Scientist: The target is Structural protein P5, possibly just one domain of it: MIPRGIRNNNPGNIRHGEKWQGLAKDQKDESFCTFETPEYGIRALCKIIKTYRNKYGLKTVKEIIDRFAPPVENDTKAYINHVANALDIEPTTEFDLNQDNLLILIKSIIKHENGIQPYSNETIIKGINMS

The starting design is a 91-residue minibinder: SVEEYIKIFANLEKRKKYLAKYGMEEQIRILRELKEKFLERLRELYKEKSKIEAQGGEAPASWFEAKGEAQNAYFAAARLLEALEKAKAAQ

In silico complex, binder last:
Amino acid sequence: MIPRGIRNNNPGNIRHGEKWQGLAKDQKDESFCTFETPEYGIRALCKIIKTYRNKYGLKTVKEIIDRFAPPVENDTKAYINHVANALDIEPTTEFDLNQDNLLILIKSIIKHENGIQPYSNETIIKGINMS
Amino acid sequence: SVEEYIKIFANLEKRKKYLAKYGMEEQIRILRELKEKFLERLRELYKEKSKIEAQGGEAPASWFEAKGEAQNAYFAAARLLEALEKAKAAQ
Repeated sequence: MIPRGIRNNNPGNIRHGEKWQGLAKDQKDESFCTFETPEYGIRALCKIIKTYRNKYGLKTVKEIIDRFAPPVENDTKAYINHVANALDIEPTTEFDLNQDNLLILIKSIIKHENGIQPYSNETIIKGINMS
Repeated sequence: SVEEYIKIFANLEKRKKYLAKYGMEEQIRILRELKEKFLERLRELYKEKSKIEAQGGEAPASWFEAKGEAQNAYFAAARLLEALEKAKAAQ
């Protein structure tokens, strides 16, 4: 079975509410947005991460994941460690949202949220560049 | 049941209709209760995942479906609660 976020072209499982660029005409899922393409869903996820930094000053893996994920203590710690390890930094190290870092961060989030990361680097980079 | 409230709060229009029946003070009390219940459900789901993984398995798609619904409901309640508490404090 294809994971829900992948079926929706919404691998960040972004909830209804905001008017996102690239929302599909037919919103099949009552709980989560459906995007026309995975690039638009990835764009939206990237915009959320950028908002965390730019509006809320969240600059570390720990800060970003603490806001993005519910506070289920053991899972949140494992999530933070997976992302930080992928970036090869400590959870509390401030890092830039350049393309290389965003690619790694977004791949890690997609894997954690859906159980798989099915997208090519090219697809993810396209979504990043559209954000 | 918590599952019924998850379905309501994971759906934007359903939670708006549900909360519209209550004033601000009651909405705050309801949101505090539901946020905690949704978090408890998430904890249960993650215990299930850990059990599966300890036995060498991977969480099935059904687990991710249930987690997504509960997480959506949790954040809907938590963010609304945050907004209402700020609005009340500004009065």

Where do they meet?

Colleague: Mostly along the binder's fourth helix. It faces the target's N-terminal stretch from Met1 to Arg7, a patch around Arg15, Ser31 and Phe32, the Pro70 and Pro71 loop, and Glu113 to Gly115. All structures here are computed, as is every verdict on whether binding rises, falls or holds.

Scientist: Binder Tyr46, in the third helix, rests on target Val72 and Asp75 and hydrogen-bonds to the latter. Phe64, in the fourth, covers target Glu113 to Gly115. Will Y46W with F64L let the binder engage more strongly?

Colleague: No, less strongly, by prediction, so we keep the starting design. Trp46 adds contact with target Asn74 but lacks the hydrogen bond, while Leu64 only grazes Pro3 and Asn114. Binder Lys67 also loses its salt bridge to target Glu113. Either replacement could be responsible.

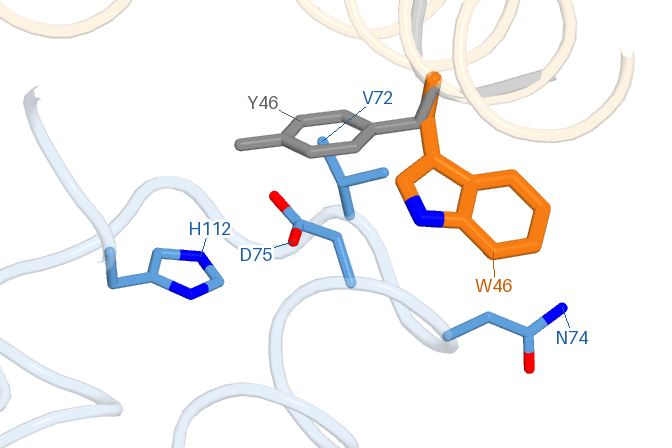
Y46W near target Val72, Asn74 and Asp75, with the old side chain gray, the new one orange and target residues blue. Dashes in these pictures mark polar contacts in a single prediction; only those that persist from model to model count as bonds in the text.

Scientist: On the fourth helix, Glu65 forms salt bridges with target Arg4 and Arg7, and Arg79 hydrogen-bonds to the backbone of target Arg67, close to its like charge. Can I order E65Q with R79T without worrying about losing binding?

Colleague: No, predicted binding drops sharply, and we leave both out. Neutral Gln65 merely brushes Arg4, and Thr79 finds no lasting partner. The lost charge pairing may matter, but the two effects can't be separated.

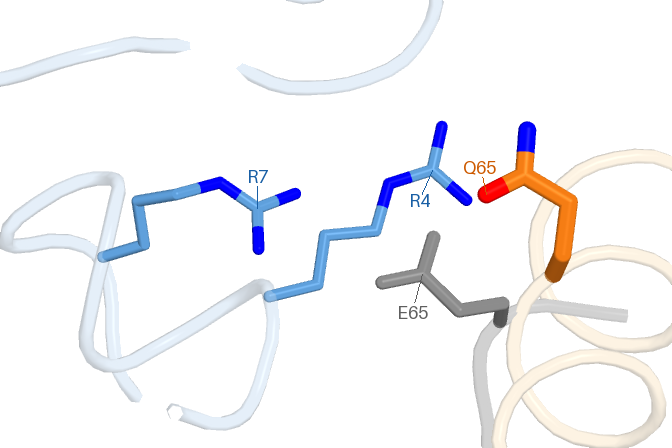
E65Q with target Arg4 and Arg7.

Scientist: Asn72, midway along that helix, lies against target Arg15 and Phe32 and hydrogen-bonds to the Ser31 backbone. Assume N72L were introduced. Is binding predicted to drop?

Colleague: No, it's predicted to stay level, so the working design is unchanged. Leucine nestles against Arg15, Ser31 and Phe32, and that packing may offset the missing hydrogen bond.

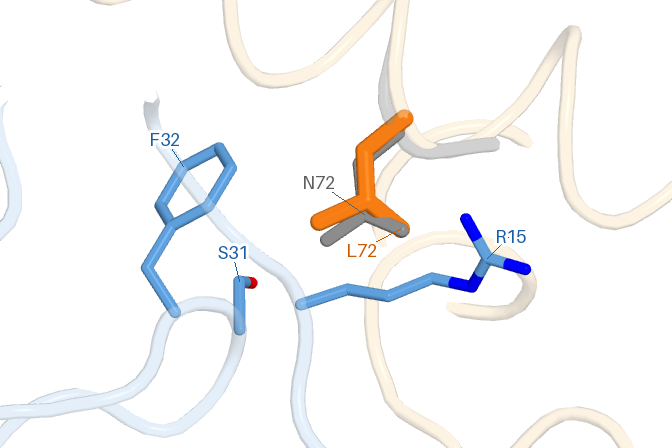
N72L with target Arg15, Ser31 and Phe32.

Scientist: Ala61, near the start of the same helix, touches target Met1. Will A61V strengthen the interaction?

Colleague: Yes, the prediction is stronger binding, and A61V enters the working design. Valine reaches target Pro3 as well as Met1. The extra nonpolar contact plausibly helps, even though binder Glu65 loses its salt bridge to Arg4.

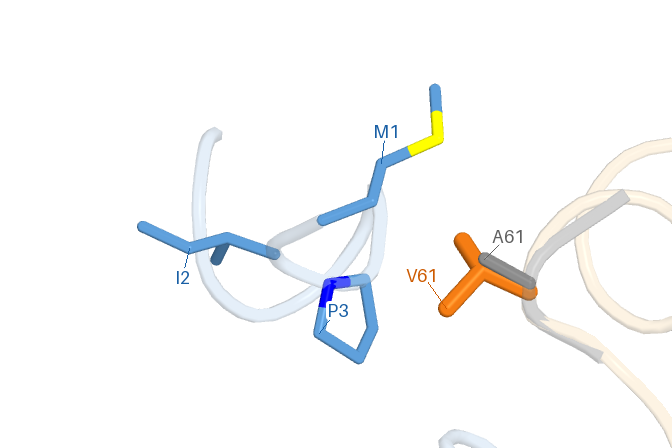
A61V with target Met1, Ile2 and Pro3.

Scientist: Glu65 now leans on target Arg4 and pairs with Arg7. Can I order E65D without risking binding?

Colleague: Yes, predicted binding improves, so we carry it forward. Aspartate preserves both contacts and adds a hydrogen bond to the Arg4 backbone. The shorter side chain seems to put the same charge in a better place.

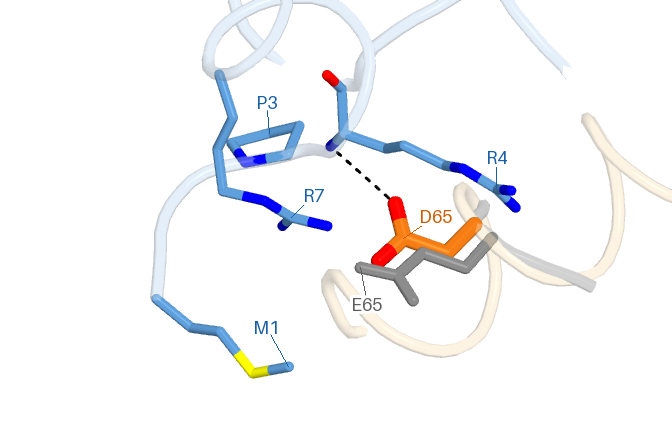
E65D with target Met1, Pro3, Arg4 and Arg7.

Scientist: Also on the fourth helix, Glu69 pairs with target Arg4 and hydrogen-bonds to Ser31, while Tyr74 lies over Pro70 and Pro71. Suppose E69Y and Y74K went in together. Is binding predicted to drop?

Colleague: Yes, it's predicted to drop steeply, and neither is kept. The binder has no reliable placement, so I can't describe new contacts. Removing an acid beside arginine could hurt, as could taking an aromatic ring off the prolines.

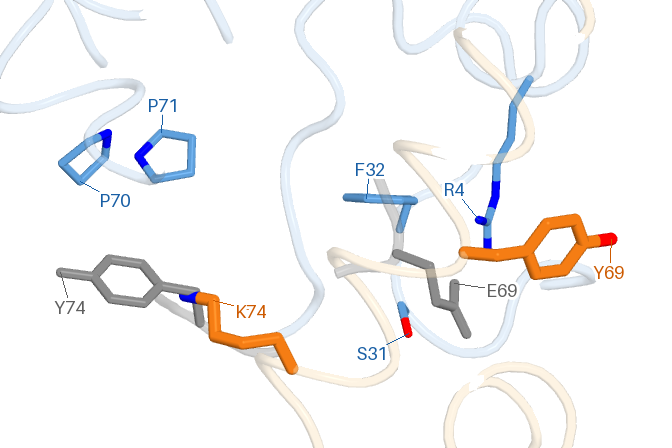
E69Y and Y74K with target Arg4, Ser31, Phe32, Pro70 and Pro71.

Scientist: Asn72 still meets target Arg15, Ser31 and Phe32, and Arg79 sits near the like charge of target Arg67. Will N72L with R79D give a stronger hold?

Colleague: Yes, stronger in the model, and both join the working design. Leu72 packs as it did before, and Asp79 forms a salt bridge with target Arg15. Since N72L alone was neutral, reversing the charge beside these arginines is the likelier cause, though R79D has no test of its own.

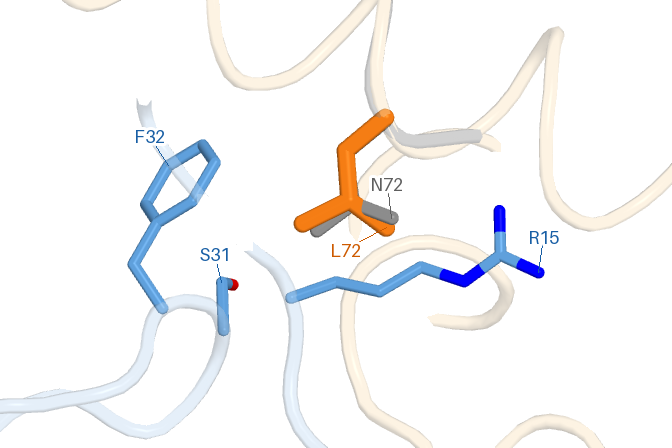
N72L with target Arg15, Ser31 and Phe32.

Scientist: Binder Val61 contacts target Met1 and Pro3. Can I order the reversal, V61A, without losing binding?

Colleague: Yes, binding is expected to hold steady, though with no gain we retain valine. Alanine now touches both Met1 and Pro3 too. Valine's earlier advantage apparently depends on the surrounding design.

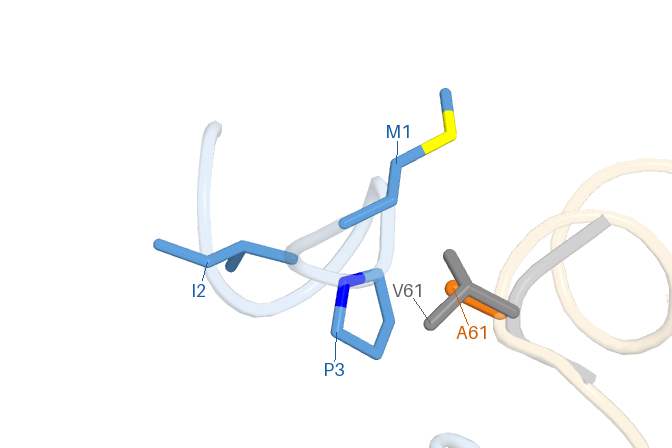
V61A with target Met1, Ile2 and Pro3.

Scientist: Binder Asp65 lies against target Arg4, hydrogen-bonds to its backbone and pairs with Arg7. Assume D65L were introduced. Does predicted binding drop?

Colleague: Yes, it's predicted to fall a long way, so aspartate stays. No dependable bound arrangement emerges. Leucine can supply neither the hydrogen bond nor the charge, and presumably offers nothing to compensate.

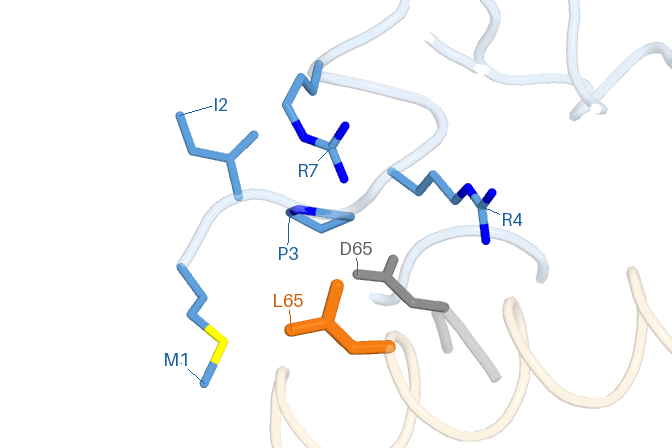
D65L with target Met1, Ile2, Pro3, Arg4 and Arg7.

Scientist: Leu39, in the binder's third helix, sits against target Pro71. Will L39F let it engage more strongly?

Colleague: No, the prediction is weaker binding, and we keep leucine. Phenylalanine reaches Val72 as well as Pro71, but binder Tyr46 loses its hydrogen bond to target Asp75. The bulkier ring may nudge the helix out of position.

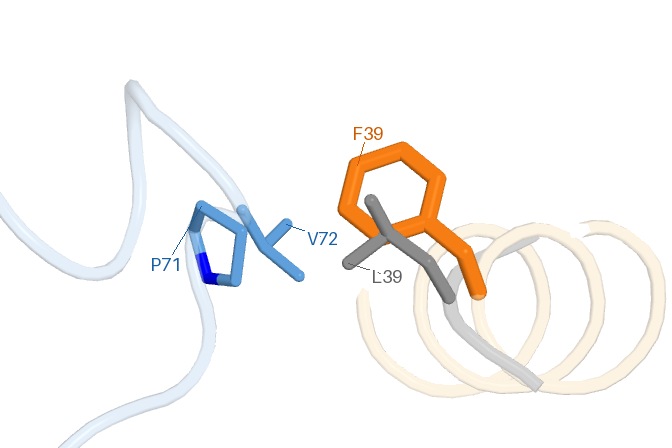
L39F with target Pro71 and Val72.

Scientist: Val61 still touches target Met1 and Pro3, and Asp65 holds Arg4 and Arg7. Can I order V61Q with D65W without worrying about binding?

Colleague: Yes, modelled binding holds about steady, and the working design stays as it is. Gln61 touches Pro3 and hydrogen-bonds to the backbone of target Asn114, while Trp65 lies against Arg4. That bond, or the broad ring against arginine, may compensate in a way leucine couldn't. So an acid at 65 isn't indispensable in every setting.

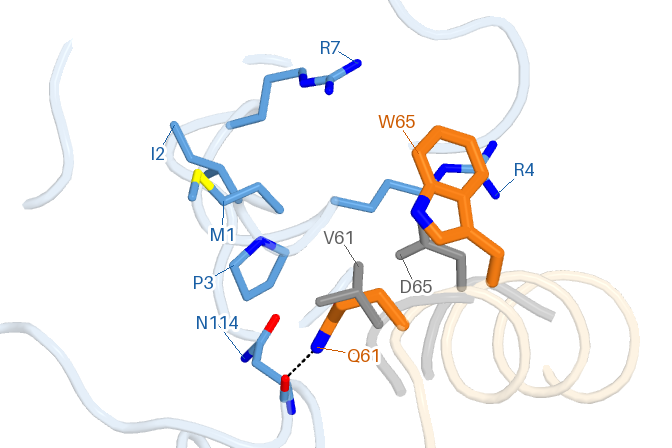
V61Q and D65W with target Met1, Pro3, Arg4, Arg7 and Asn114.

Scientist: Glu13, in the binder's second helix, has no persistent target contact, and Gly68, in the fourth, just grazes target Phe32. Assume E13K and G68A were introduced. Is binding predicted to drop?

Colleague: No, it's predicted to rise, and both are adopted. Ala68 settles its methyl group against Phe32, and alanine generally suits a helix better than glycine. Lys13 has no stable target partner either. The contacts point toward G68A, but don't rule out a contribution from E13K.

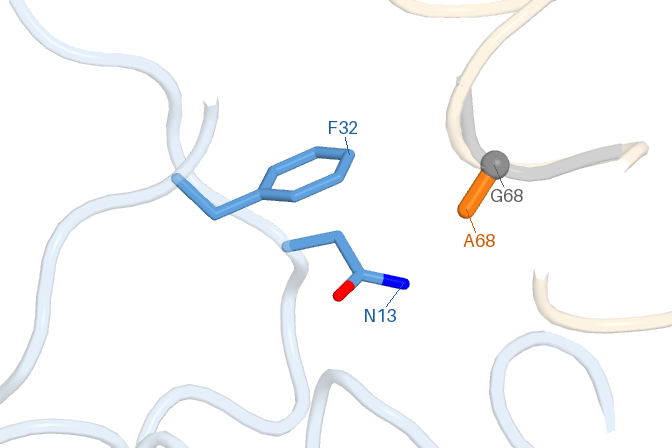
G68A with target Asn13 and Phe32.

Scientist: Asn11, in the loop after the binder's first helix, hydrogen-bonds to target Glu30, and Asp79 pairs with target Arg15. Will N11M with D79A strengthen binding?

Colleague: No, it's predicted to be far weaker, so we discard them. Neither new side chain keeps a steady contact with the target. Both polar links probably contribute, but their shares are unknown.

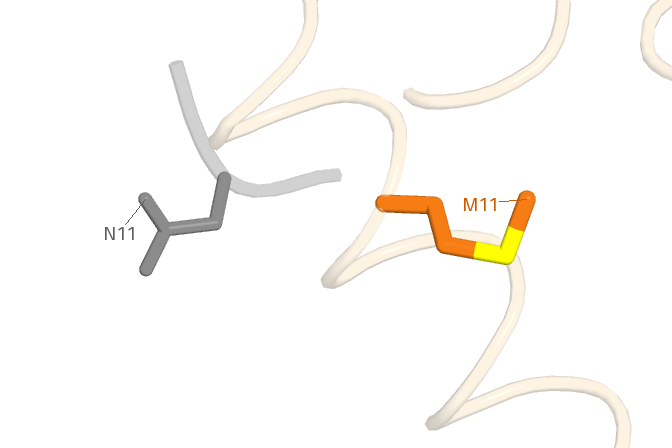
N11M, with the old binder laid onto the new pose and no target residue close enough to be drawn.

Scientist: Binder Leu72 fits against target Arg15, Ser31 and Phe32. Can I order L72D without fear of losing binding?

Colleague: No, predicted binding drops heavily, and leucine remains. Asp72 still touches Phe32 and even gains a salt bridge to Arg15, but it leaves Ser31, and binder Glu69 loses its pairing with target Arg4. Shielding a charge from water beside Phe32 may cost more than the new bridge returns.

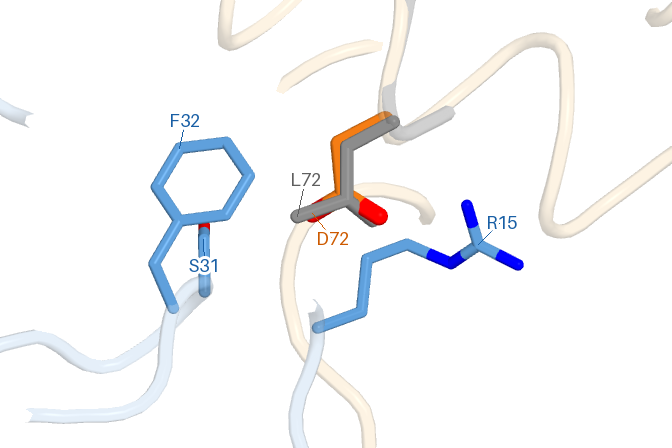
L72D with target Arg15, Ser31 and Phe32.

Scientist: Take that same leucine, with the same neighbors, and assume L72Q were introduced. Is binding predicted to drop?

Colleague: Yes, a large drop is predicted, so it isn't adopted. Gln72 meets Arg15 and Phe32 but not Ser31. Binder Leu12 also slips off target His16, and binder Phe75 off target Phe68. Polarity alone can't explain this, since asparagine matched leucine earlier. Shape, and some way of engaging Ser31, seem to matter.

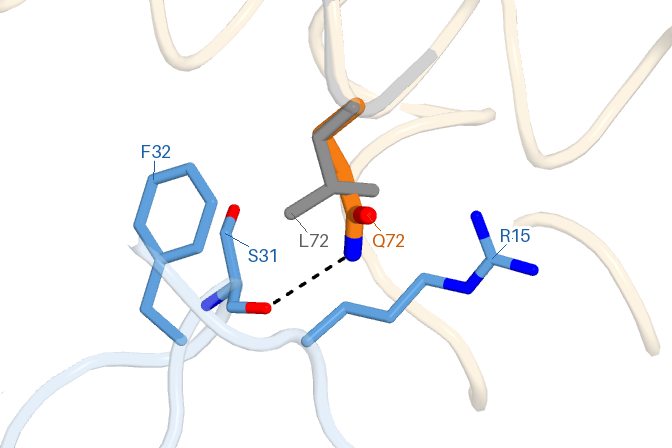
L72Q with target Arg15, Ser31 and Phe32.

Scientist: Lys67, on the fourth helix, forms a salt bridge with target Glu113. Will K67R let the binder engage more strongly?

Colleague: No, about as strongly, according to the prediction, so lysine stays. Arginine keeps the bridge, rests against Glu113 and hydrogen-bonds to its backbone. The contacts don't explain why those additions bring no gain.

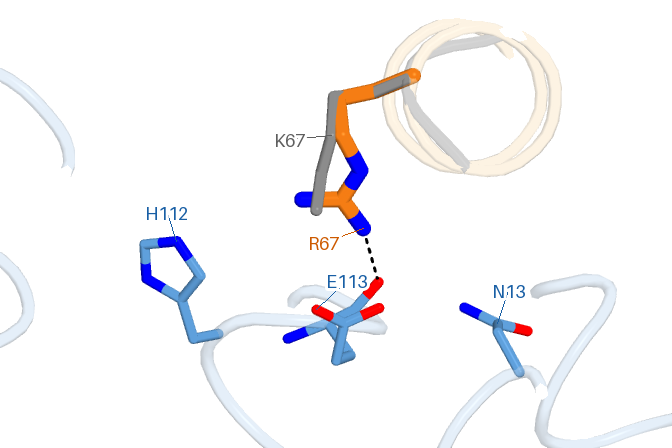
K67R with target Asn13, His112 and Glu113.

Scientist: Which design comes out best overall?

Colleague: The one carrying E13K, A61V, E65D, G68A, N72L and R79D. It has a confidently modelled interface and is predicted to bind far better than the start: SVEEYIKIFANLKKRKKYLAKYGMEEQIRILRELKEKFLERLRELYKEKSKIEAQGGEAPVSWFDAKAEAQLAYFAAADLLEALEKAKAAQ

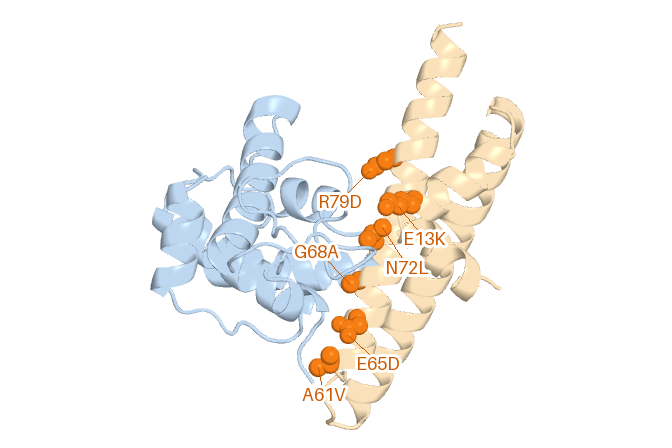
The final complex, with the target pale blue, the binder pale orange and side chains that differ from the start as orange spheres.

Scientist: So what does this target want from a binder?

Colleague: The predictions favor a helix with acids facing the target's arginines: binder Asp65 and Glu69 by Arg4, and Asp79 by Arg15. Between them, they favor compact nonpolar side chains, Ala68 and Leu72, against target Phe32. Binder Leu39, Leu42, Gln71, Tyr74 and Phe75 cover the proline loop, with Tyr46 on target Val72 and Asp75, and Phe64 by Asn114 and Gly115. Binder Asn11 supplies a hydrogen bond to target Glu30. Several of these positions were changed only in pairs or not at all, so their individual needs are less certain. Position 61 tolerates valine or alanine, and 67 takes either lysine or arginine opposite target Glu113.

The predictions argue against leucine at 65, aspartate or glutamine at 72, and phenylalanine at 39. They also disfavor the paired replacements that strip aromatic or polar contacts without compensation. An added contact is worth having only if the surrounding fit survives.